The target is a VOC domain-containing protein from Acidobacteriota.

Target sequence: MPPKVTSLIPMAHVADVQRSVDFYRLLGMEVRGNLRNPSGKLQWVHLGRDHADVMFTQASEPILASQQAVLFYLYSPQLVPLREHLLSHGVTVSEVTYPSYMPKGEIRVEDPDGYVLLIGQSG

Starting antibody Fv, numbered sequentially along each chain: VH: EVQLVESGGGLVQPGGSLRLSCAASGFTSDYGAMHWVRQAPGKGLEWVASINPNSKEASYADSVKGRFTISADTSKNTAYLQMNSLRAEDTAVYYCAREKSSEFPGAPYFNALAYWGQGTLVTVSS VL: DIQMTQSPSSLSASVGDRVTITCRASQSIDGLLAWYQQKPGKAPKLLIYSATKLQSGVPSRFSGSRSGTDFTLTISSLQPEDFATYYCQQYYEWNTFGQGTKVEIK

Here is the predicted structure of the unmutated complex.
Amino acid sequence: MPPKVTSLIPMAHVADVQRSVDFYRLLGMEVRGNLRNPSGKLQWVHLGRDHADVMFTQASEPILASQQAVLFYLYSPQLVPLREHLLSHGVTVSEVTYPSYMPKGEIRVEDPDGYVLLIGQSG
Amino acid sequence: EVQLVESGGGLVQPGGSLRLSCAASGFTSDYGAMHWVRQAPGKGLEWVASINPNSKEASYADSVKGRFTISADTSKNTAYLQMNSLRAEDTAVYYCAREKSSEFPGAPYFNALAYWGQGTLVTVSS
Amino acid sequence: DIQMTQSPSSLSASVGDRVTITCRASQSIDGLLAWYQQKPGKAPKLLIYSATKLQSGVPSRFSGSRSGTDFTLTISSLQPEDFATYYCQQYYEWNTFGQGTKVEIK
């Protein structure tokens, strides 16, 4: 039997780990693990909800938000309520669109570091 | 098998010093942070200090900052707690403990404490 | 600092009883909470981590649950070996233990 990988979790550099935590909590994610320096400042975090997982690590260099090449595709069974929730917290959110690959609806959101989130309606 | 053994406890006068040791064995890799947790007689558990044994980054409870120093010697798989300027309220059983292994290598040092030693008694009394 | 308020301080119960112990965090700690069992003269033993996950080797009669900043340890059918003191511990920011709940034989 060939050796295998059994999981993959993206880890992204961010300018401020606590700021990323605050943003992704709006999507219902919570801290599953963290790493702090001696002053208590977050250096790394694992965020999750159900089967969704992402990691963020403190970047040592400035983040070039306009040049992020990675997009994340997320699913929500409550797309329209999620959109309204994000808007009510001052997040810039696209209108709902209906691309051929996601006819139930999709929104686009940028996180604080320029990572694009595409969120499709599930269920 | 996985073991943590504390030593160095004893009787000391107020203002004195002691050095506690925590010898670890049976751990193969992926060391979590090492912690000291104390329990005064008849009282609950109180976190004292922690150290990443590889980076040597340390953290302390406010009650011991400036008086206690946690350190680690990775060649000996041993953590130490140097306790200076001891006070009566430092009287306790001192446990060393280690975090459970993460599902993800390099994941958080501050996790649940899965491994505990037997404890060593420190008595600070005139 | 995050304070952990545990209740009750003690309780009396009989073998077979369902026992619940609660712990409240003074601020959000997400799910970074552990439960420990300690018998007299012994080191604590990890029961539950991540608020709800059962540690390996711990009997399934132990379970953890969460509602916001309120956390509950449940023993579904108390056994003779379960008479002990139970502690919660947050590990979201440093470490803070609850004051303990002693479970005694009725």

All structures and binding outcomes here are computed predictions, with no affinity measurements behind them.

The first variant changed F to W at position 104 of VH and L to V at position 32 of VL. F104, in CDR-H3, had packed against target I9, H46 and M55, and L32, in CDR-L1, against target R32. Predicted affinity was far lower, and the complex could not be placed reliably. The larger ring may have crowded its site, or the shorter valine may have lost reach.

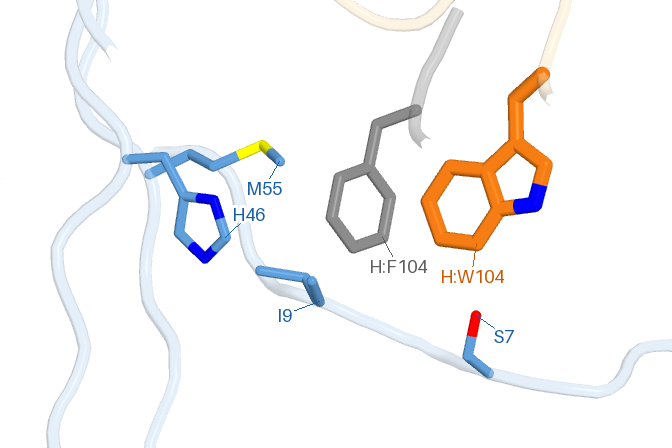
VH F to W at position 104, overlaid on the earlier pose near target I9, H46 and M55, with the old side chain gray, the new one orange and target residues blue. Throughout, dashed lines are the polar contacts of just the one model drawn; a bond that most other predictions lack is treated as absent in the text.

Next, VL took D to W at position 30 and G to V at position 31. D30 had formed a salt bridge with target R25 and a hydrogen bond to the backbone of target V31, which G31 only grazed. The pair was expected to reduce affinity sharply. No dependable pose emerged, perhaps because tryptophan could not replace the aspartate's polar bonds.

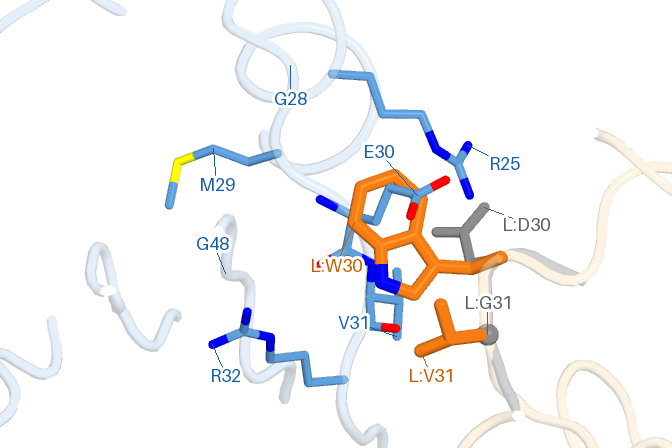
VL D to W at position 30 and G to V at position 31, overlaid near target R25, E30 and V31.

In VH, F to H at position 104 came with P to Y at position 108. F104 had rested on target I9, H46 and M55, while P108 brushed target N34 and W44. Predicted affinity was about the same, and the starting design stayed. H104 kept H46 and M55 and traded I9 for W44, suggesting that another ring of similar size could serve. Y108 found no lasting contact, and VH E57 lost target P38.

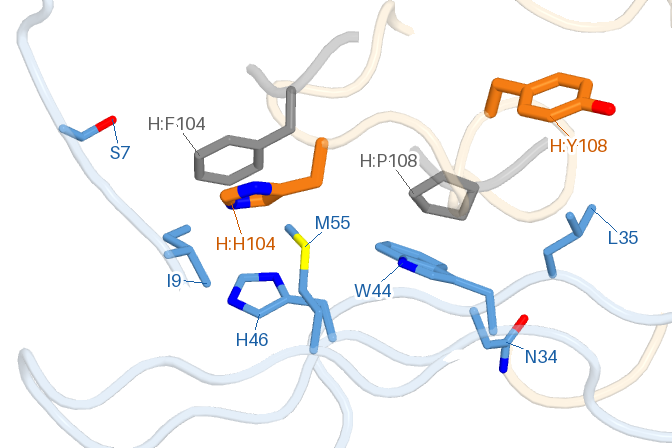
VH F to H at position 104 and P to Y at position 108, near target I9, W44, H46 and M55.

Another variant combined F to W at position 110 of VH with Y to R at position 92 of VL. F110 had just reached target N34. Y92, in CDR-L3, had hydrogen-bonded to target R25, packed on V31 and used its backbone to bond with N34 and R36. By the model, this variant was far less likely to bind. Its pose was uncertain, but an arginine near target R25 and R36 could have been repelled.

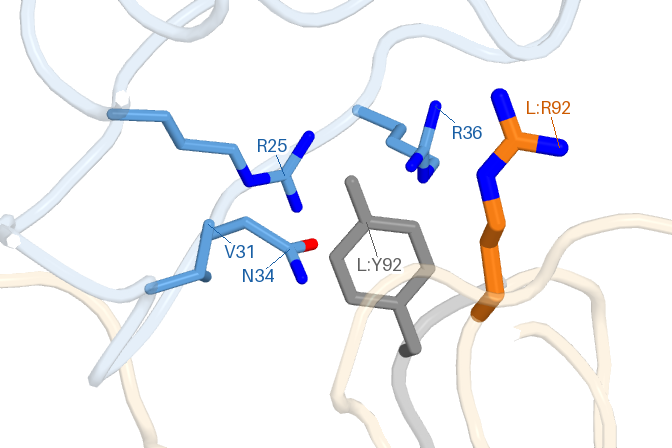
VL Y to R at position 92, with target R25, V31, N34 and R36.

VL then received D to F at position 30 and E to W at position 93. These acidic residues had paired with target R25 and lain against target R36, respectively. The mutations were predicted to impair binding severely, and no reliable pose remained. Removing negative charge beside the target's arginines was a plausible cause.

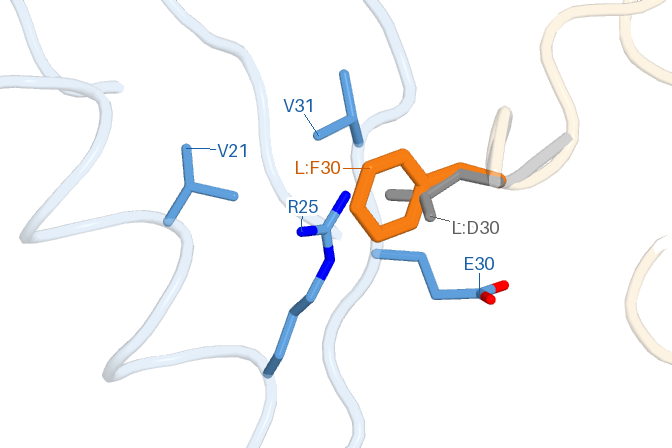
VL D to F at position 30, overlaid near target R25, E30 and V31.

Y to A at position 109 of VH was paired with Y to R at position 92 of VL. Y109 had covered target L35, and Y92 had linked target R25 to the V31–R36 strand. Predicted affinity fell steeply, with no settled pose. Both variants carrying R92 had fared alike, casting suspicion on the arginine, though lost packing on L35 could also have mattered.

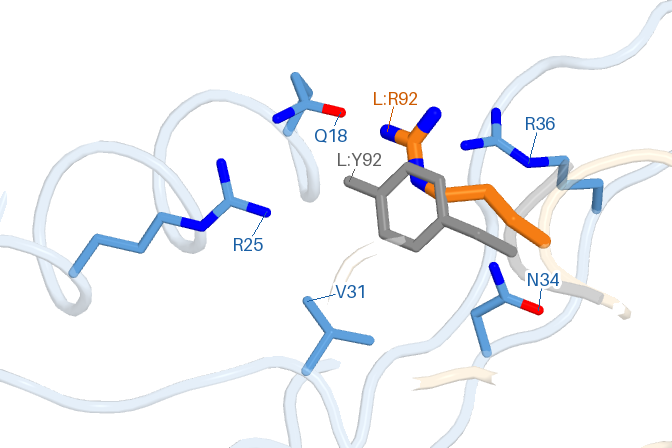
VL Y to R at position 92, among target Q18, R25, N34 and R36.

P to Y at position 108 of VH returned, now with N to Y at position 95 of VL. The proline had skimmed target N34 and W44, and N95 had no regular partner on the target. This pair was expected to enhance affinity and became the best design so far. Y108 packed on target G33, W44 and H46 and hydrogen-bonded to H46, while Y95 made no lasting contact. The new packing may have helped, but Y108 had not achieved it alongside H104, so its contribution seemed to depend on context.

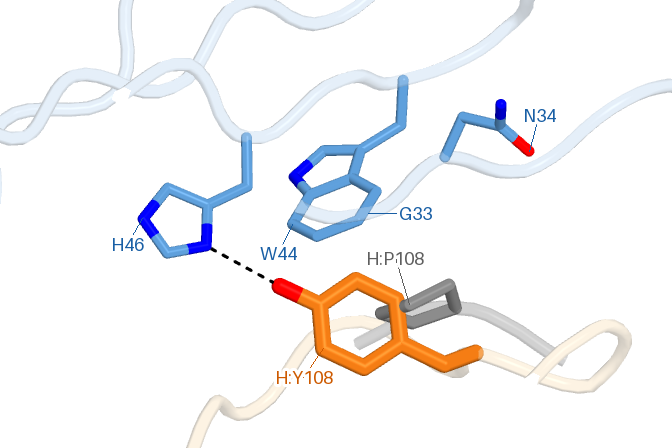
VH P to Y at position 108, with target G33, W44 and H46.

On that background came Y to T at position 108 of VH and D to G at position 30 of VL. Y108 had engaged target G33, W44 and H46, and D30 had held target R25 and V31. Binding was far less likely, by the model, which found no convincing pose. Losing a ring and a salt bridge together probably weakened the hold of both chains.

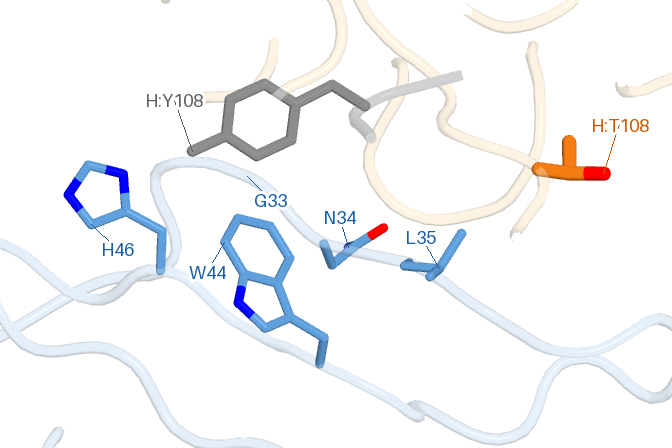
VH Y to T at position 108, overlaid near target G33, W44 and H46.

G to Y at position 106 of VH accompanied Y to E at position 92 of VL. G106 had lightly touched target W44, while Y92 had contacted target R25, V31, N34 and R36. Predicted affinity was much lower. Y106 packed on W44, and E92 added a salt bridge to R36 and a hydrogen bond to N34. However, the R25 and V31 contacts vanished and the pose shifted, which may have outweighed those gains.

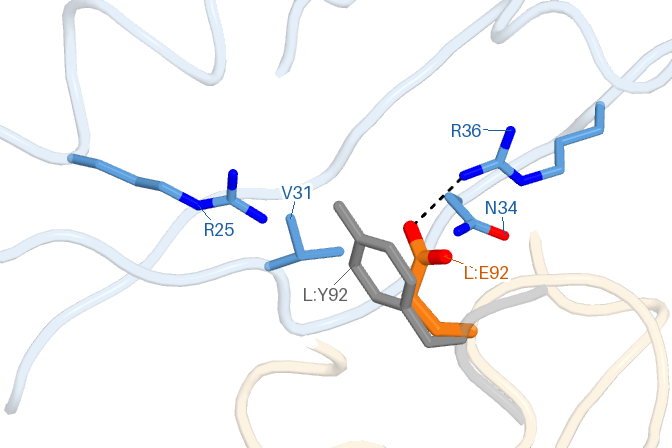
VL Y to E at position 92, with target R25, V31, N34 and R36.

The next mutations were A to F at position 107 of VH and W to F at position 94 of VL. A107 had made glancing contact with target L35, and W94 had lain on target loop residues P38 and G40. Together they were predicted to improve binding, and both were kept. F107 reached target M11 and W44, while F94 retained only G40. A ring against this hydrophobic strand surface was a likely benefit, though neither mutation was tested alone.

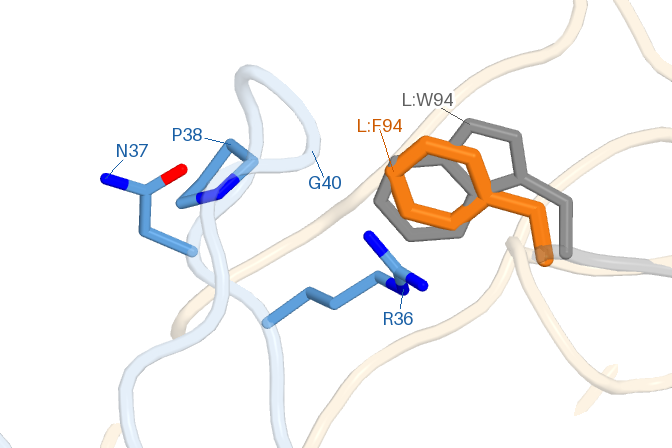
VL W to F at position 94, beside target P38 and G40.

F to G at position 104 of VH was then tried with E to D at position 93 of VL. F104 had covered target I9, H46 and M55, and E93 had leaned on target R36. The pair was expected to reduce affinity. D93 gained a salt bridge to R36, but G104 merely brushed M55, and VH F107 lost target M11. The missing hydrophobic packing probably cost more than the charge pair supplied.

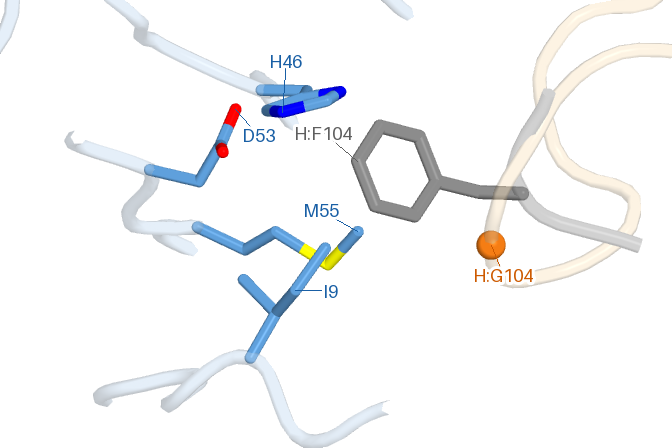
VH F to G at position 104, with target I9, H46 and M55.

A to M at position 58 of VH came with D to E at position 30 of VL. A58, in CDR-H2, had grazed target P38. D30 had bonded to target R25 and the V31 backbone, despite the like charge of target E30 nearby. Predicted affinity dropped greatly. M58 had no stable contact, and VL E30 kept the salt bridge but lost the backbone bond. VL Y92 also lost its bond to R25, although VH Y108 and F110 gained contacts with target L35. The aspartate's length may therefore have mattered as well as its charge.

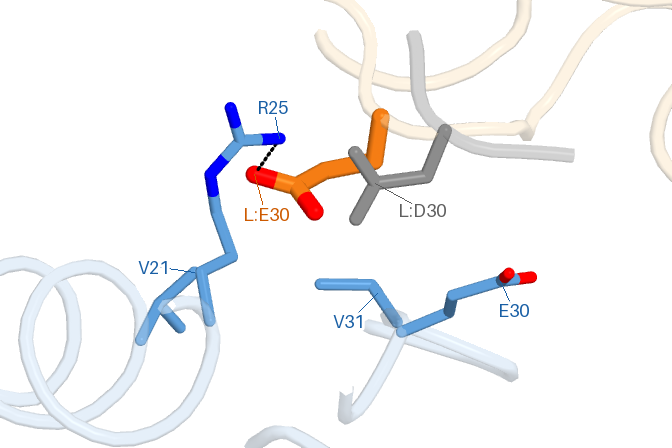
VL D to E at position 30, with target R25, E30 and V31.

Within CDR-L1 of VL, D to L at position 30 joined L to S at position 32. D30 had been the partner of target R25, and L32 had packed on target V31 and R32. The variant was predicted to impair binding greatly and lacked a trustworthy pose. Leucine could not form a salt bridge, and serine presumably covered less of the strand.

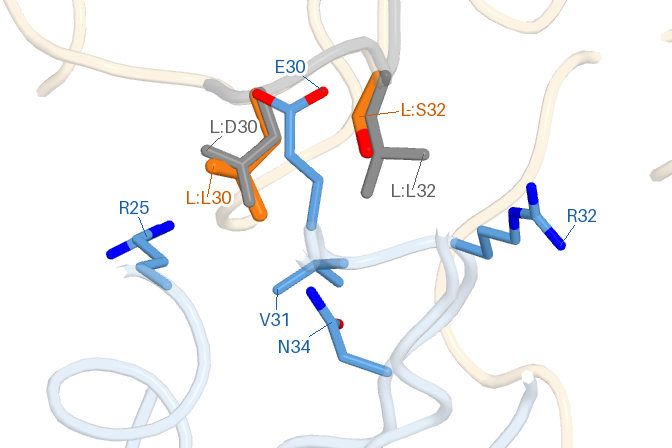
VL D to L at position 30 and L to S at position 32, overlaid near target R25, V31 and R32.

F to Y at position 107 of VH was combined with G to M at position 31 of VL. F107 had sat against target M11 and W44, whereas G31 had no consistent contact. Predicted affinity was lower. Y107 kept W44 but lost M11, and M31 only skimmed target E30 and V31. The added hydroxyl may have suited the nonpolar site poorly.

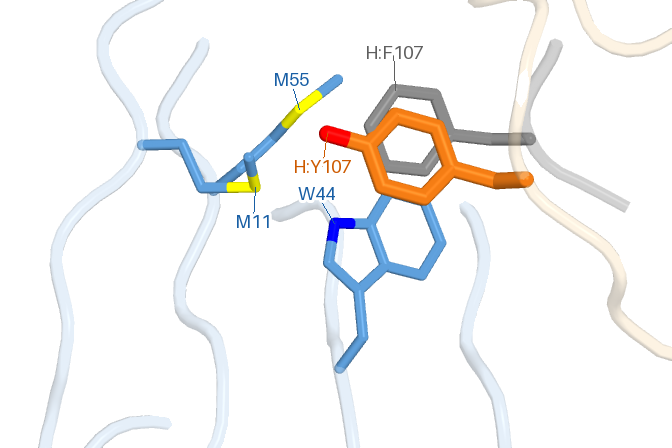
VH F to Y at position 107, with target M11, W44 and M55.

VH next took S to F at position 59 and F to N at position 110. S59 had scarcely reached target P38, and F110 had no persistent contact. More likely to bind by the model, this variant became the best design so far. F59 packed on target N37 and P38, N110 hydrogen-bonded to target N34 through both backbone and side chain, and VH Y108 now packed on target L35. A ring against proline and an amide beside asparagine were both plausible contributors.

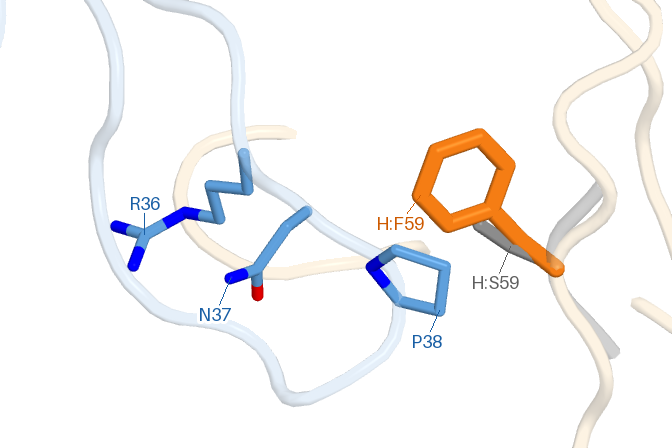
VH S to F at position 59, beside target N37 and P38.

P to E at position 105 of VH was paired with L to Y at position 32 of VL. P105 had rested on target M55, and L32 on target R32. A large reduction in affinity was expected, and the pose was unresolved. A charge beside methionine, a loop freed of its proline or a crowding tyrosine could each have been responsible.

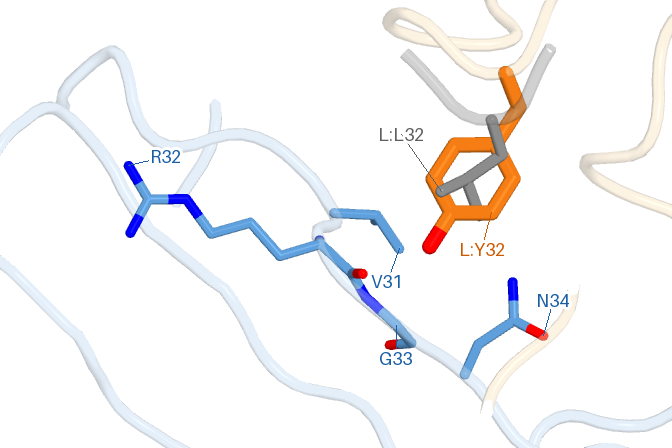
VL L to Y at position 32, overlaid near target V31, R32 and G33.

N to L at position 110 of VH came with Y to N at position 92 of VL. N110 had bonded to target N34, and Y92 had engaged target R25, V31, N34 and R36. Predicted affinity was far lower. L110 retained only the backbone bond to N34. N92 kept its backbone bonds and added a bond to N34, but lost R25 and V31, although VL L32 picked up V31. Side-chain bonds at both original positions may have been important.

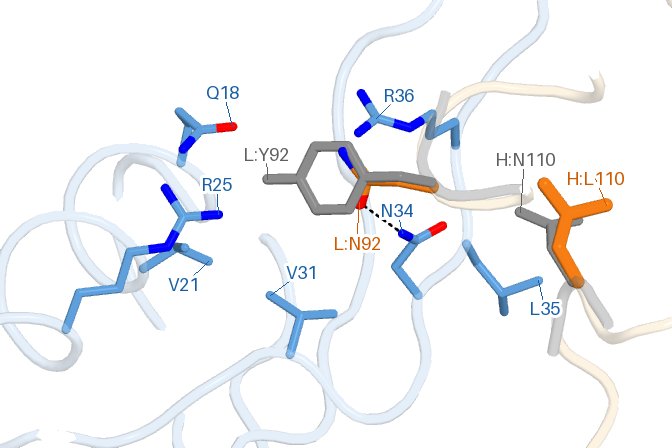
VL Y to N at position 92 and VH N to L at position 110, with target R25, V31 and N34.

The best design overall carried F59, F107, Y108 and N110 in VH, with F94 and Y95 in VL. Its predicted affinity was far higher than that of the starting design, and its interface was modelled with confidence.

Final sequence: VH: EVQLVESGGGLVQPGGSLRLSCAASGFTSDYGAMHWVRQAPGKGLEWVASINPNSKEAFYADSVKGRFTISADTSKNTAYLQMNSLRAEDTAVYYCAREKSSEFPGFYYNNALAYWGQGTLVTVSS VL: DIQMTQSPSSLSASVGDRVTITCRASQSIDGLLAWYQQKPGKAPKLLIYSATKLQSGVPSRFSGSRSGTDFTLTISSLQPEDFATYYCQQYYEFYTFGQGTKVEIK

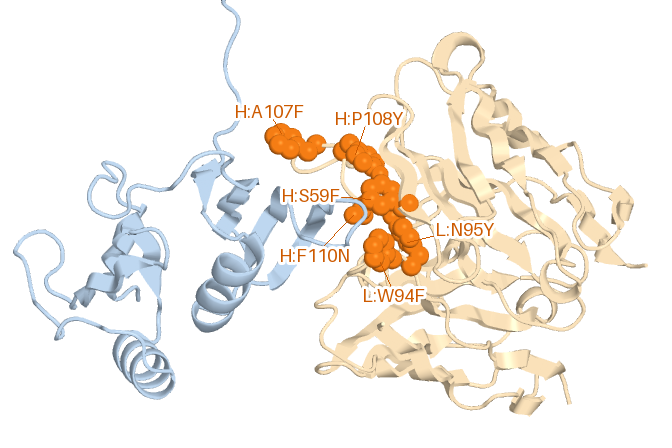
The final complex, with the target pale blue, the binder pale orange and side chains that differ from the start as orange spheres.

The predictions favored nonpolar and aromatic side chains over the target's hydrophobic surface. In VH, F104 covered target I9 and H46, P105 met M55, F107 covered M11, W44 and M55, and Y108 and Y109 lay on L35. VH F59 suited the target loop at N37 and P38, and a small polar amide at VH 110 suited target N34.

On the charged side, the predictions favored VL D30 and Y92, which both held target R25 and V31. They were supported by VL L32 on target R32, VL E93 on target R36 and a salt bridge from VL framework R66 to target E30. Every variant replacing VL D30, L32 or Y92 had much lower predicted affinity, although each carried a second mutation. The predictions argued for leaving those residues alone, avoiding glycine or tryptophan at VH 104, and not trading established packing for a new salt bridge.